# Designing a minibinder against the antiterminator Rof

The target is the transcriptional antiterminator Rof from Leptolyngbya.

Target sequence: MQPYQPIRCDLYDELVLLAMRHQSCTIVYQDAAHQKIVLEAQIVDVYSQNKQEFLRLQSGTILRLDTLVQVNQLKFKDGSGDFGNF

Starting binder: HLSLREQLRIYRIESLRQAREHMTQRARDRGETSPEGIADARRRFARLRRIWEGDYRAALALADAIEQ

In silico complex, binder last:
């Protein structure tokens, strides 16, 4: 398991907003085998634990935020692993 | 036995409290505790609150229509 890499603040805020609005989302993330998984789901919580950040889906699934590739139109990673310097 | 309006009011209070706590804790965890960092966290929460409270007001109008 990789050490947690915090996502950008603006992306975190958008996830919090999606959870507060109970919006169904298209979520793309990478599993432990680096396979891209696509889900349609509602985010019900975004939270921190042990300096790591997670979201919880309505199904009960929990994803660490640094495994996210894309949520709706929001890009978390491009296919190269680059976080986009600013 | 709570009305829809009362249930929505409780939901609003708890939802905003949780969001504020999570955003504040994130700022602390990242060391963004300067006056500028705190002001930024407050602005970001105020933006989310404004958007979400629009949704809340629409829900209240619906609850009022149902319970007329």
């Amino acid at each position: 398991m990789q050490p947690y890499q915090p996502i950008r603040c603006d992306l975190y805020d958008e996830l919090v907003l999606l959870a507060m609005r109970h919006q169904s989302c298209t979520i793309v993330y990478q599993d432990a085998a680096h396979q891209k998984i696509v889900l349609e789901a509602q985010i019900v919580d975004v939270y921190s634990q042990n300096k790591q950040e997670f979201l919880r889906l309505q199904s009960g699934t929990i994803l660490r935020l640094d495994t996210l590739v894309q949520v709706n139109q929001l890009k978390f990673k491009d296919g190269s692993g680059d976080f986009g310097n600013f | 036995h709570l009305s829809l309006r009362e249930q929505l009011r409780i939901y609003r209070i708890e939802s905003l409290r949780q969001a504020r706590e999570h955003m504040t804790q994130r700022a602390r965890d990242r060391g963004e505790t300067s006056p500028e960092g705190i002001a930024d966290a407050r602005r970001r929460f105020a933006r989310l609150r404004r958007i979400w409270e629009g949704d809340y007001r629409a829900a209240l109008a619906l609850a009022d229509a149902i319970e007329q």

All structures and binding outcomes here are computed predictions, untested by experiment.

## Helix 2 and the target's helical face

What does R47A, in binder helix 2, do to the starting design?

Prediction: It is expected to reduce affinity greatly. Binder Arg47 forms a salt bridge with target Glu14, which a short, neutral alanine cannot make. The mutant has no reliable modelled pose, so this explanation is an inference. The starting design remains the template, the best design so far and the basis for the next mutant.

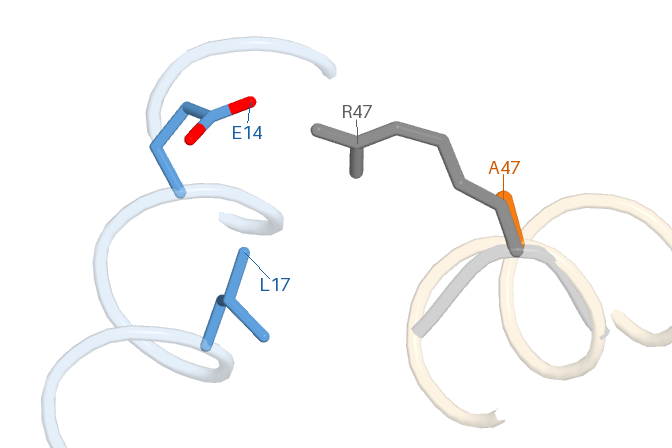
R47A overlaid on the template's pose, with the old side chain gray, the new one orange, and target Glu14 and Leu17 blue. Each close-up shows one of several predicted models, with close polar atoms joined by dashes; a bond that most other predictions lack is treated as absent in the text.

How does the neighboring mutation L48F fare?

Prediction: Reduced affinity is expected. Binder Leu48 rests against target Val16 and Leu17. Phenylalanine is also hydrophobic, but its ring may be too bulky here, though its placement is uncertain.

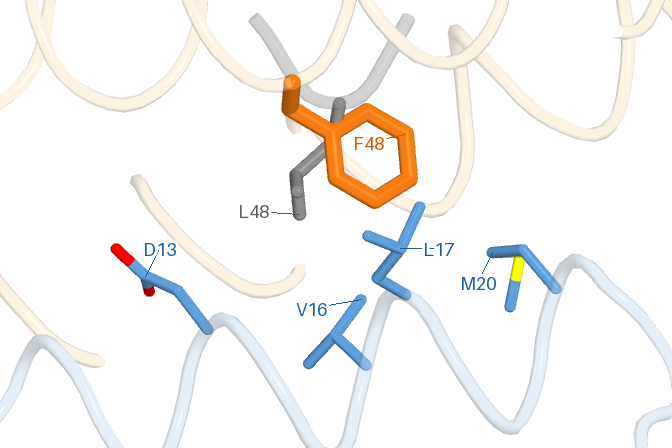
L48F beside target Asp13, Val16, Leu17 and Met20.

What follows from R44H, one turn earlier in helix 2?

Prediction: This mutation is expected to reduce affinity sharply. Binder Arg44 lies against target Asp13 and forms a salt bridge with it. Histidine, shorter and mostly neutral, probably cannot sustain that pairing.

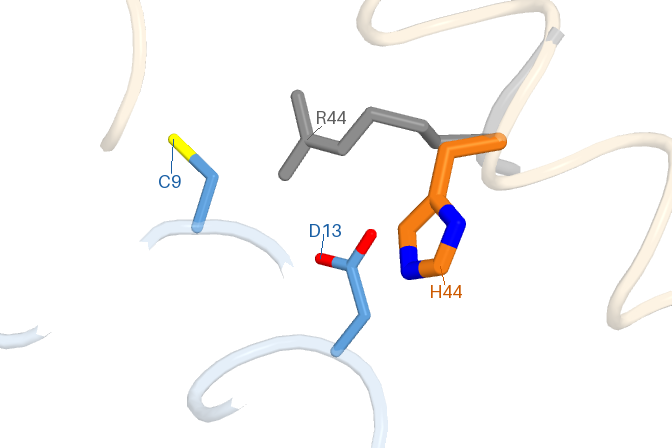
R44H on the template's pose, near target Cys9 and Asp13.

## Positions along both binder helices

What happens when helix 1 takes M23K and R26Y together?

Prediction: A large reduction in affinity is expected. Binder Met23 only grazes target Asp13. Binder Arg26 packs against target Cys9, Tyr12 and Glu53, forms a salt bridge with Glu53, and hydrogen-bonds to the Ile7 backbone. Tyrosine removes a charge while lysine adds one elsewhere, but without a dependable pose or separate mutants, neither can take the blame.

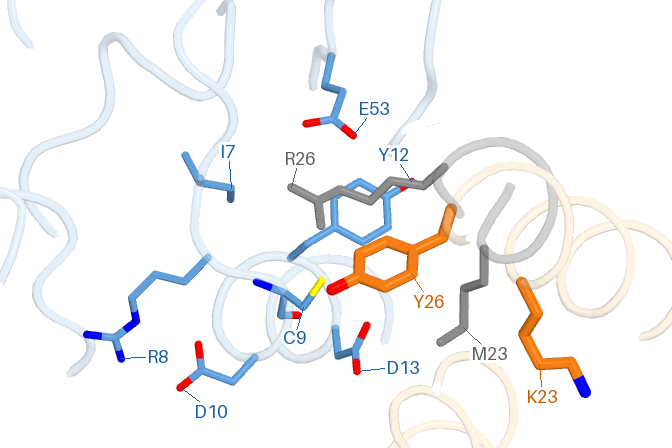
M23K and R26Y on the template's pose, with target Ile7, Cys9, Tyr12, Asp13 and Glu53.

How does L48Y in helix 2 compare with the template?

Prediction: It is expected to reduce affinity greatly. Tyrosine probably crowds target Val16 and Leu17, where leucine fits, and its hydroxyl may be costly to bury against these nonpolar side chains.

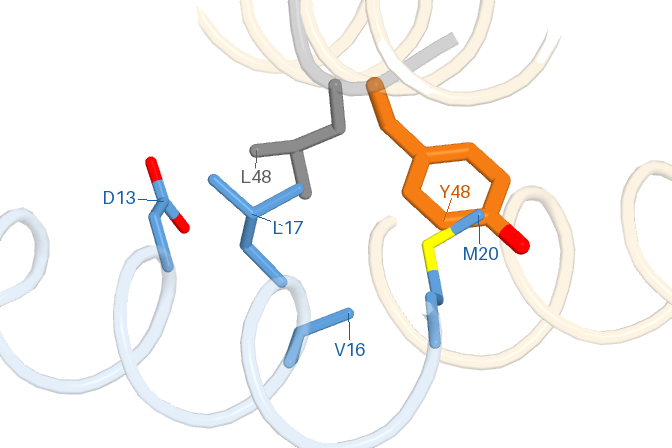
L48Y on the template's pose, facing target Val16, Leu17 and Met20.

What is the effect of pairing A19K with R30G in helix 1?

Prediction: The pair is expected to reduce affinity steeply. Binder Ala19 sits against target Met20, while binder Arg30 just brushes target Pro6, Ile7 and Cys9. Lysine may not fit in alanine's space, and glycine may loosen the helix. Either or both could be responsible.

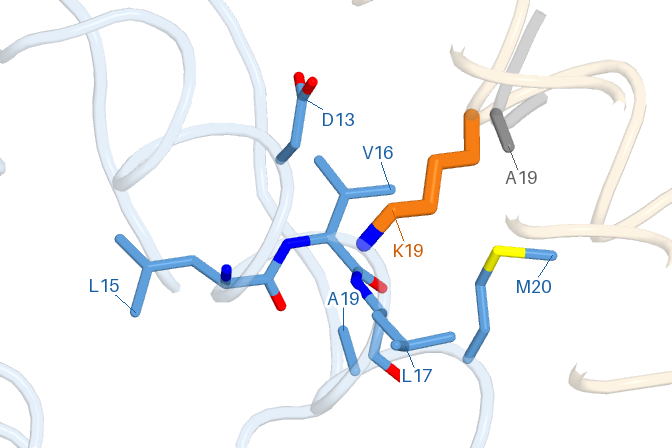
A19K on the template's pose, near target Val16, Leu17 and Met20.

What about D29E in helix 1 with D55E in helix 2?

Prediction: Together they are expected to reduce affinity. Binder Asp29 scarcely reaches target Ser48, whereas binder Asp55 forms a salt bridge with target Arg21. Both mutations keep the charge and add length, which might misalign that bridge, but no trustworthy pose settles the cause.

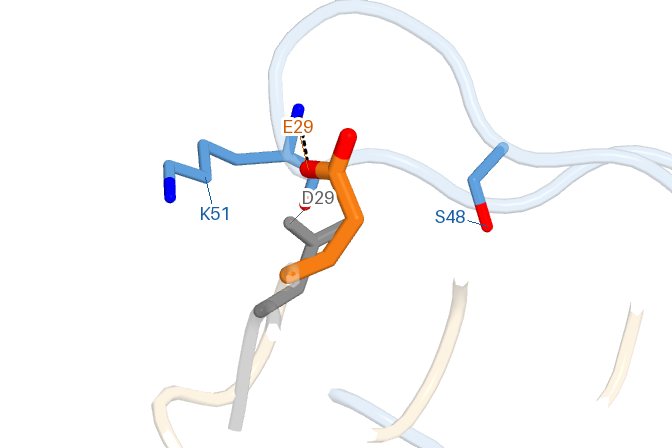
D29E beside target Ser48 and Lys51.

## Helix 1 near target Cys9 and Tyr12

What does R26I do?

Prediction: Affinity is expected to be much reduced. Isoleucine cannot reproduce arginine's polar bonds to target Ile7 and Glu53. It may also be too short to preserve the packing against target Cys9 and Tyr12.

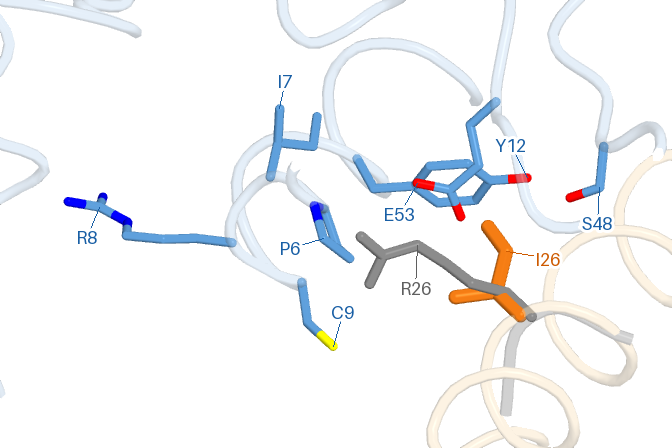
R26I on the template's pose, among target Ile7, Cys9, Tyr12 and Glu53.

How does R26V fare at the same position?

Prediction: It too is expected to reduce affinity greatly. Valine has even less reach toward target Cys9, Tyr12 and Glu53, and its branching near the backbone may suit the helix poorly. Neither this mutant nor R26I yields a reliable complex.

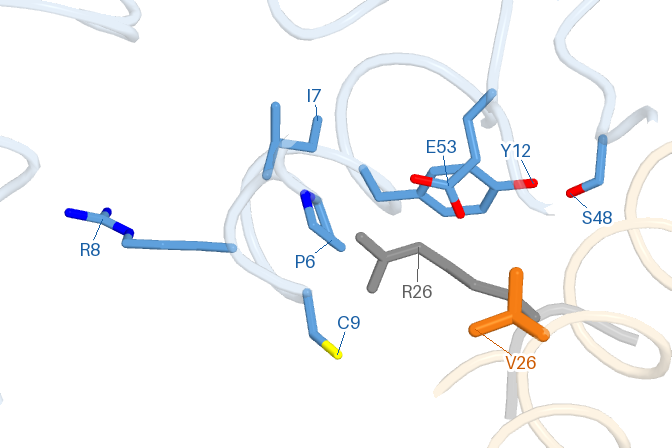
R26V on the template's pose, among target Ile7, Cys9, Tyr12 and Glu53.

## Helix 2 around target Leu17

What is the outcome of I51D?

Prediction: The mutation is expected to reduce affinity severely. Binder Ile51 leans on target Leu17 and Arg21. Aspartate could in principle pair with the arginine, but placing a charge against leucine and giving up hydrophobic contact probably costs more.

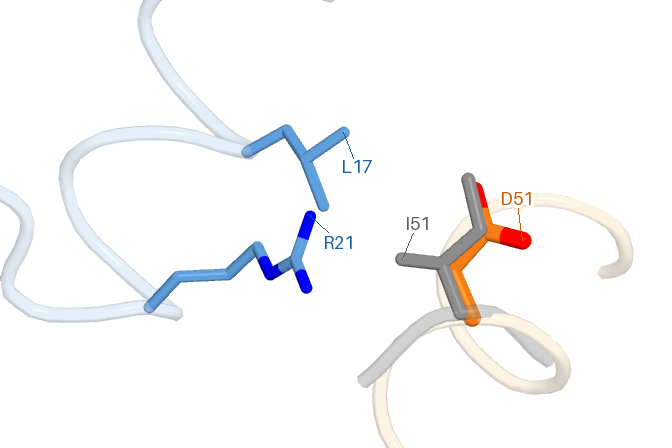
I51D on the template's pose, next to target Leu17 and Arg21.

What happens with R47Y?

Prediction: Strongly reduced affinity is expected. Like alanine, tyrosine offers no positive charge to target Glu14. Since a small and a large neutral residue both do poorly, the salt bridge is probably what matters.

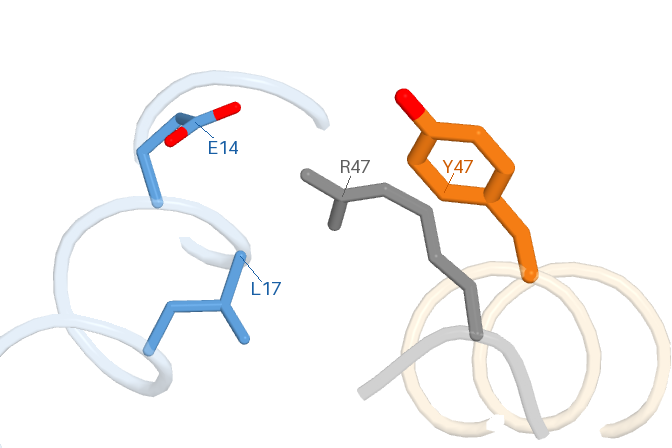
R47Y beside target Glu14 and Leu17.

How does L48V compare with the template?

Prediction: It is expected to enhance affinity, and this mutant becomes the template. Binder Val48 keeps the contact with target Leu17 but gives up Val16, and binder Ile51 no longer packs against target Arg21. These losses do not explain the gain. Given the results with aromatic rings, a compact hydrophobic side chain may let the helices settle together more easily.

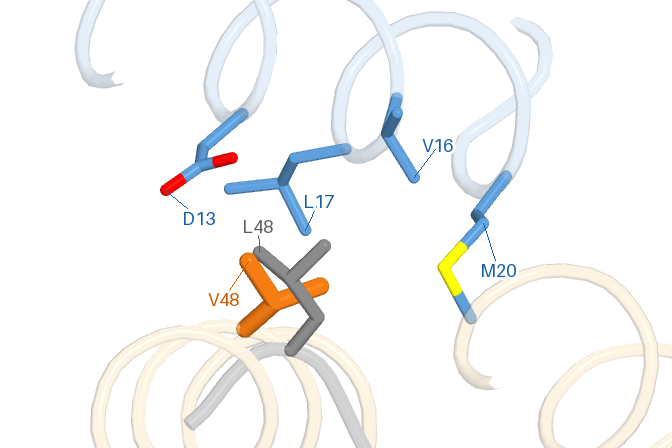
L48V facing target Asp13, Val16, Leu17 and Met20.

## The target's helix and strands

What does M23L in helix 1 do to the Val48 template?

Prediction: Affinity is expected to stay about the same, so Met23 is retained. In this template it packs against target Asp13 and Val16, and leucine does likewise, suggesting that either hydrophobic residue serves. Binder His22 gains a hydrogen bond to target Asp45 without evident benefit.

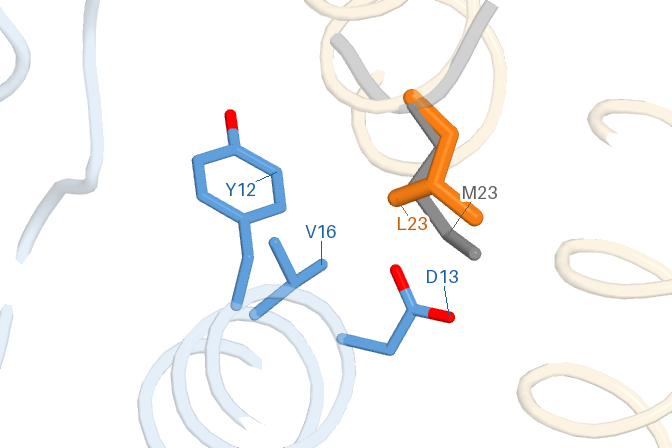
M23L near target Tyr12, Asp13 and Val16.

What follows from H22R in binder helix 1?

Prediction: Enhanced affinity is expected, and the mutation joins the template. Binder His22 hydrogen-bonds to the backbone of target Val46. Arginine preserves that bond, adds a salt bridge with target Asp45 and lies against Tyr47. Its length and charge probably let it engage more of this strand.

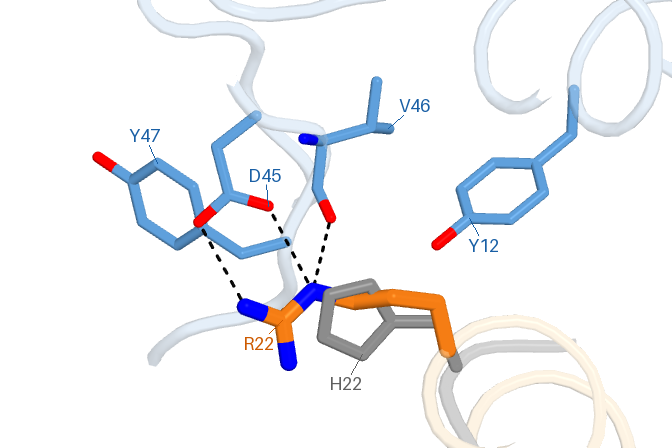
H22R with target Tyr12, Asp45, Val46 and Tyr47.

How do Q18R and R26F fare together in helix 1?

Prediction: They are expected to enhance affinity, and both are carried forward. Binder Gln18 hardly meets target Asp45, whereas Arg18 packs against it and forms a salt bridge. Binder Phe26 loses arginine's polar bonds but still covers target Cys9, Tyr12 and Glu53. Elsewhere, the backbone of binder Arg22 gains a hydrogen bond to target Tyr12, and binder Asp29 meets target Lys51 while coming near the like charge of Glu53.

The ring may preserve packing that isoleucine and valine could not, but neither mutation can be credited alone. The similar tyrosine was tried with M23K on an earlier template, so that result does not rule out aromatics.

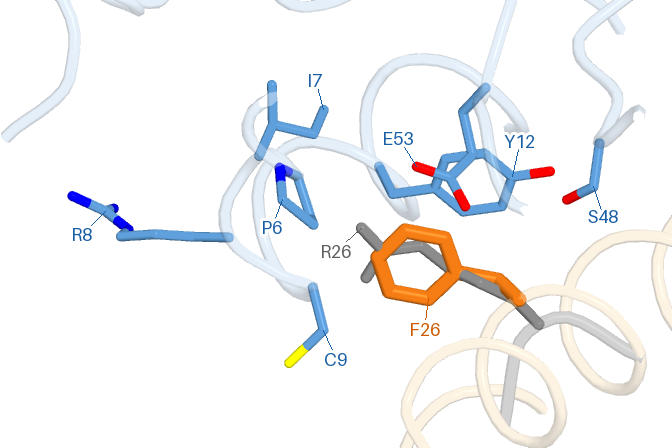
R26F among target Ile7, Cys9, Tyr12 and Glu53.

What is the effect of S15V in helix 1 with V48S in helix 2?

Prediction: This pair is expected to reduce affinity greatly, and the template stands. Binder Ser15 only skims target Met20, while binder Val48 rests on target Leu17. A polar serine probably weakens that hydrophobic contact, although the pose is uncertain and Val15 may contribute.

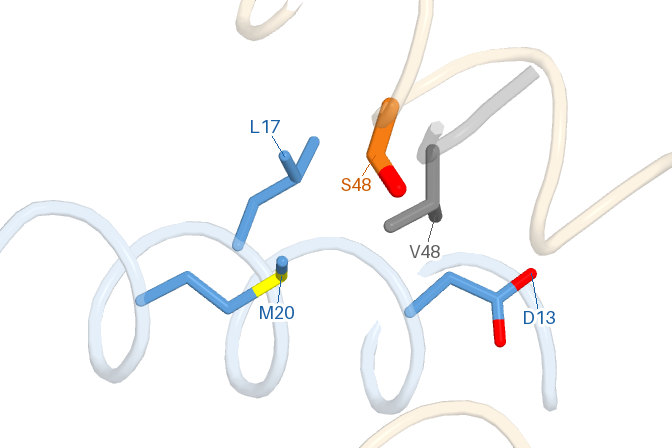
V48S on the template's pose, near target Asp13, Leu17 and Met20.

## The whole interface

The best design carries Q18R, H22R, R26F and L48V. Its interface is modelled with confidence, and the mutations together are expected to enhance affinity greatly over the start.

Final binder: HLSLREQLRIYRIESLRRARERMTQFARDRGETSPEGIADARRRFARVRRIWEGDYRAALALADAIEQ

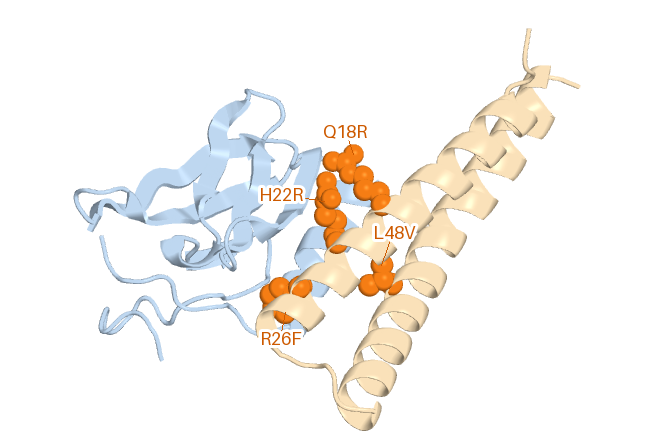
The final complex, with the target pale blue, the binder pale orange and side chains that differ from the start as orange spheres.

The predictions favor a hydrophobic center flanked by matched charges. Target Val16, Leu17 and Met20 are covered by a small Ala19, methionine or leucine at 23, a compact Val48, Ile51 and Trp52 from the binder. Binder Tyr11 and Trp52, neither of which was varied, hydrogen-bond to the backbone of target Met20, and Tyr11 also bonds to target His22. Binder position 26 appears to need enough reach to cover target Cys9 and Tyr12, as arginine does, or phenylalanine in the company of Arg18.

Around this center, the predictions favor binder arginines facing target acids: Arg18 and Arg22 at Asp45, Arg30 at Glu53, Arg44 at Asp13, and Arg47 at Glu14. Binder Asp55 answers target Arg21. They disfavor aromatic rings at binder position 48, short branched residues at 26, aspartate at 51, and loss of positive charge at 44 or 47. Serine at 48, lysine at 19 or 23, and glycine at 30 are also suspect, though each was tried only alongside another mutation.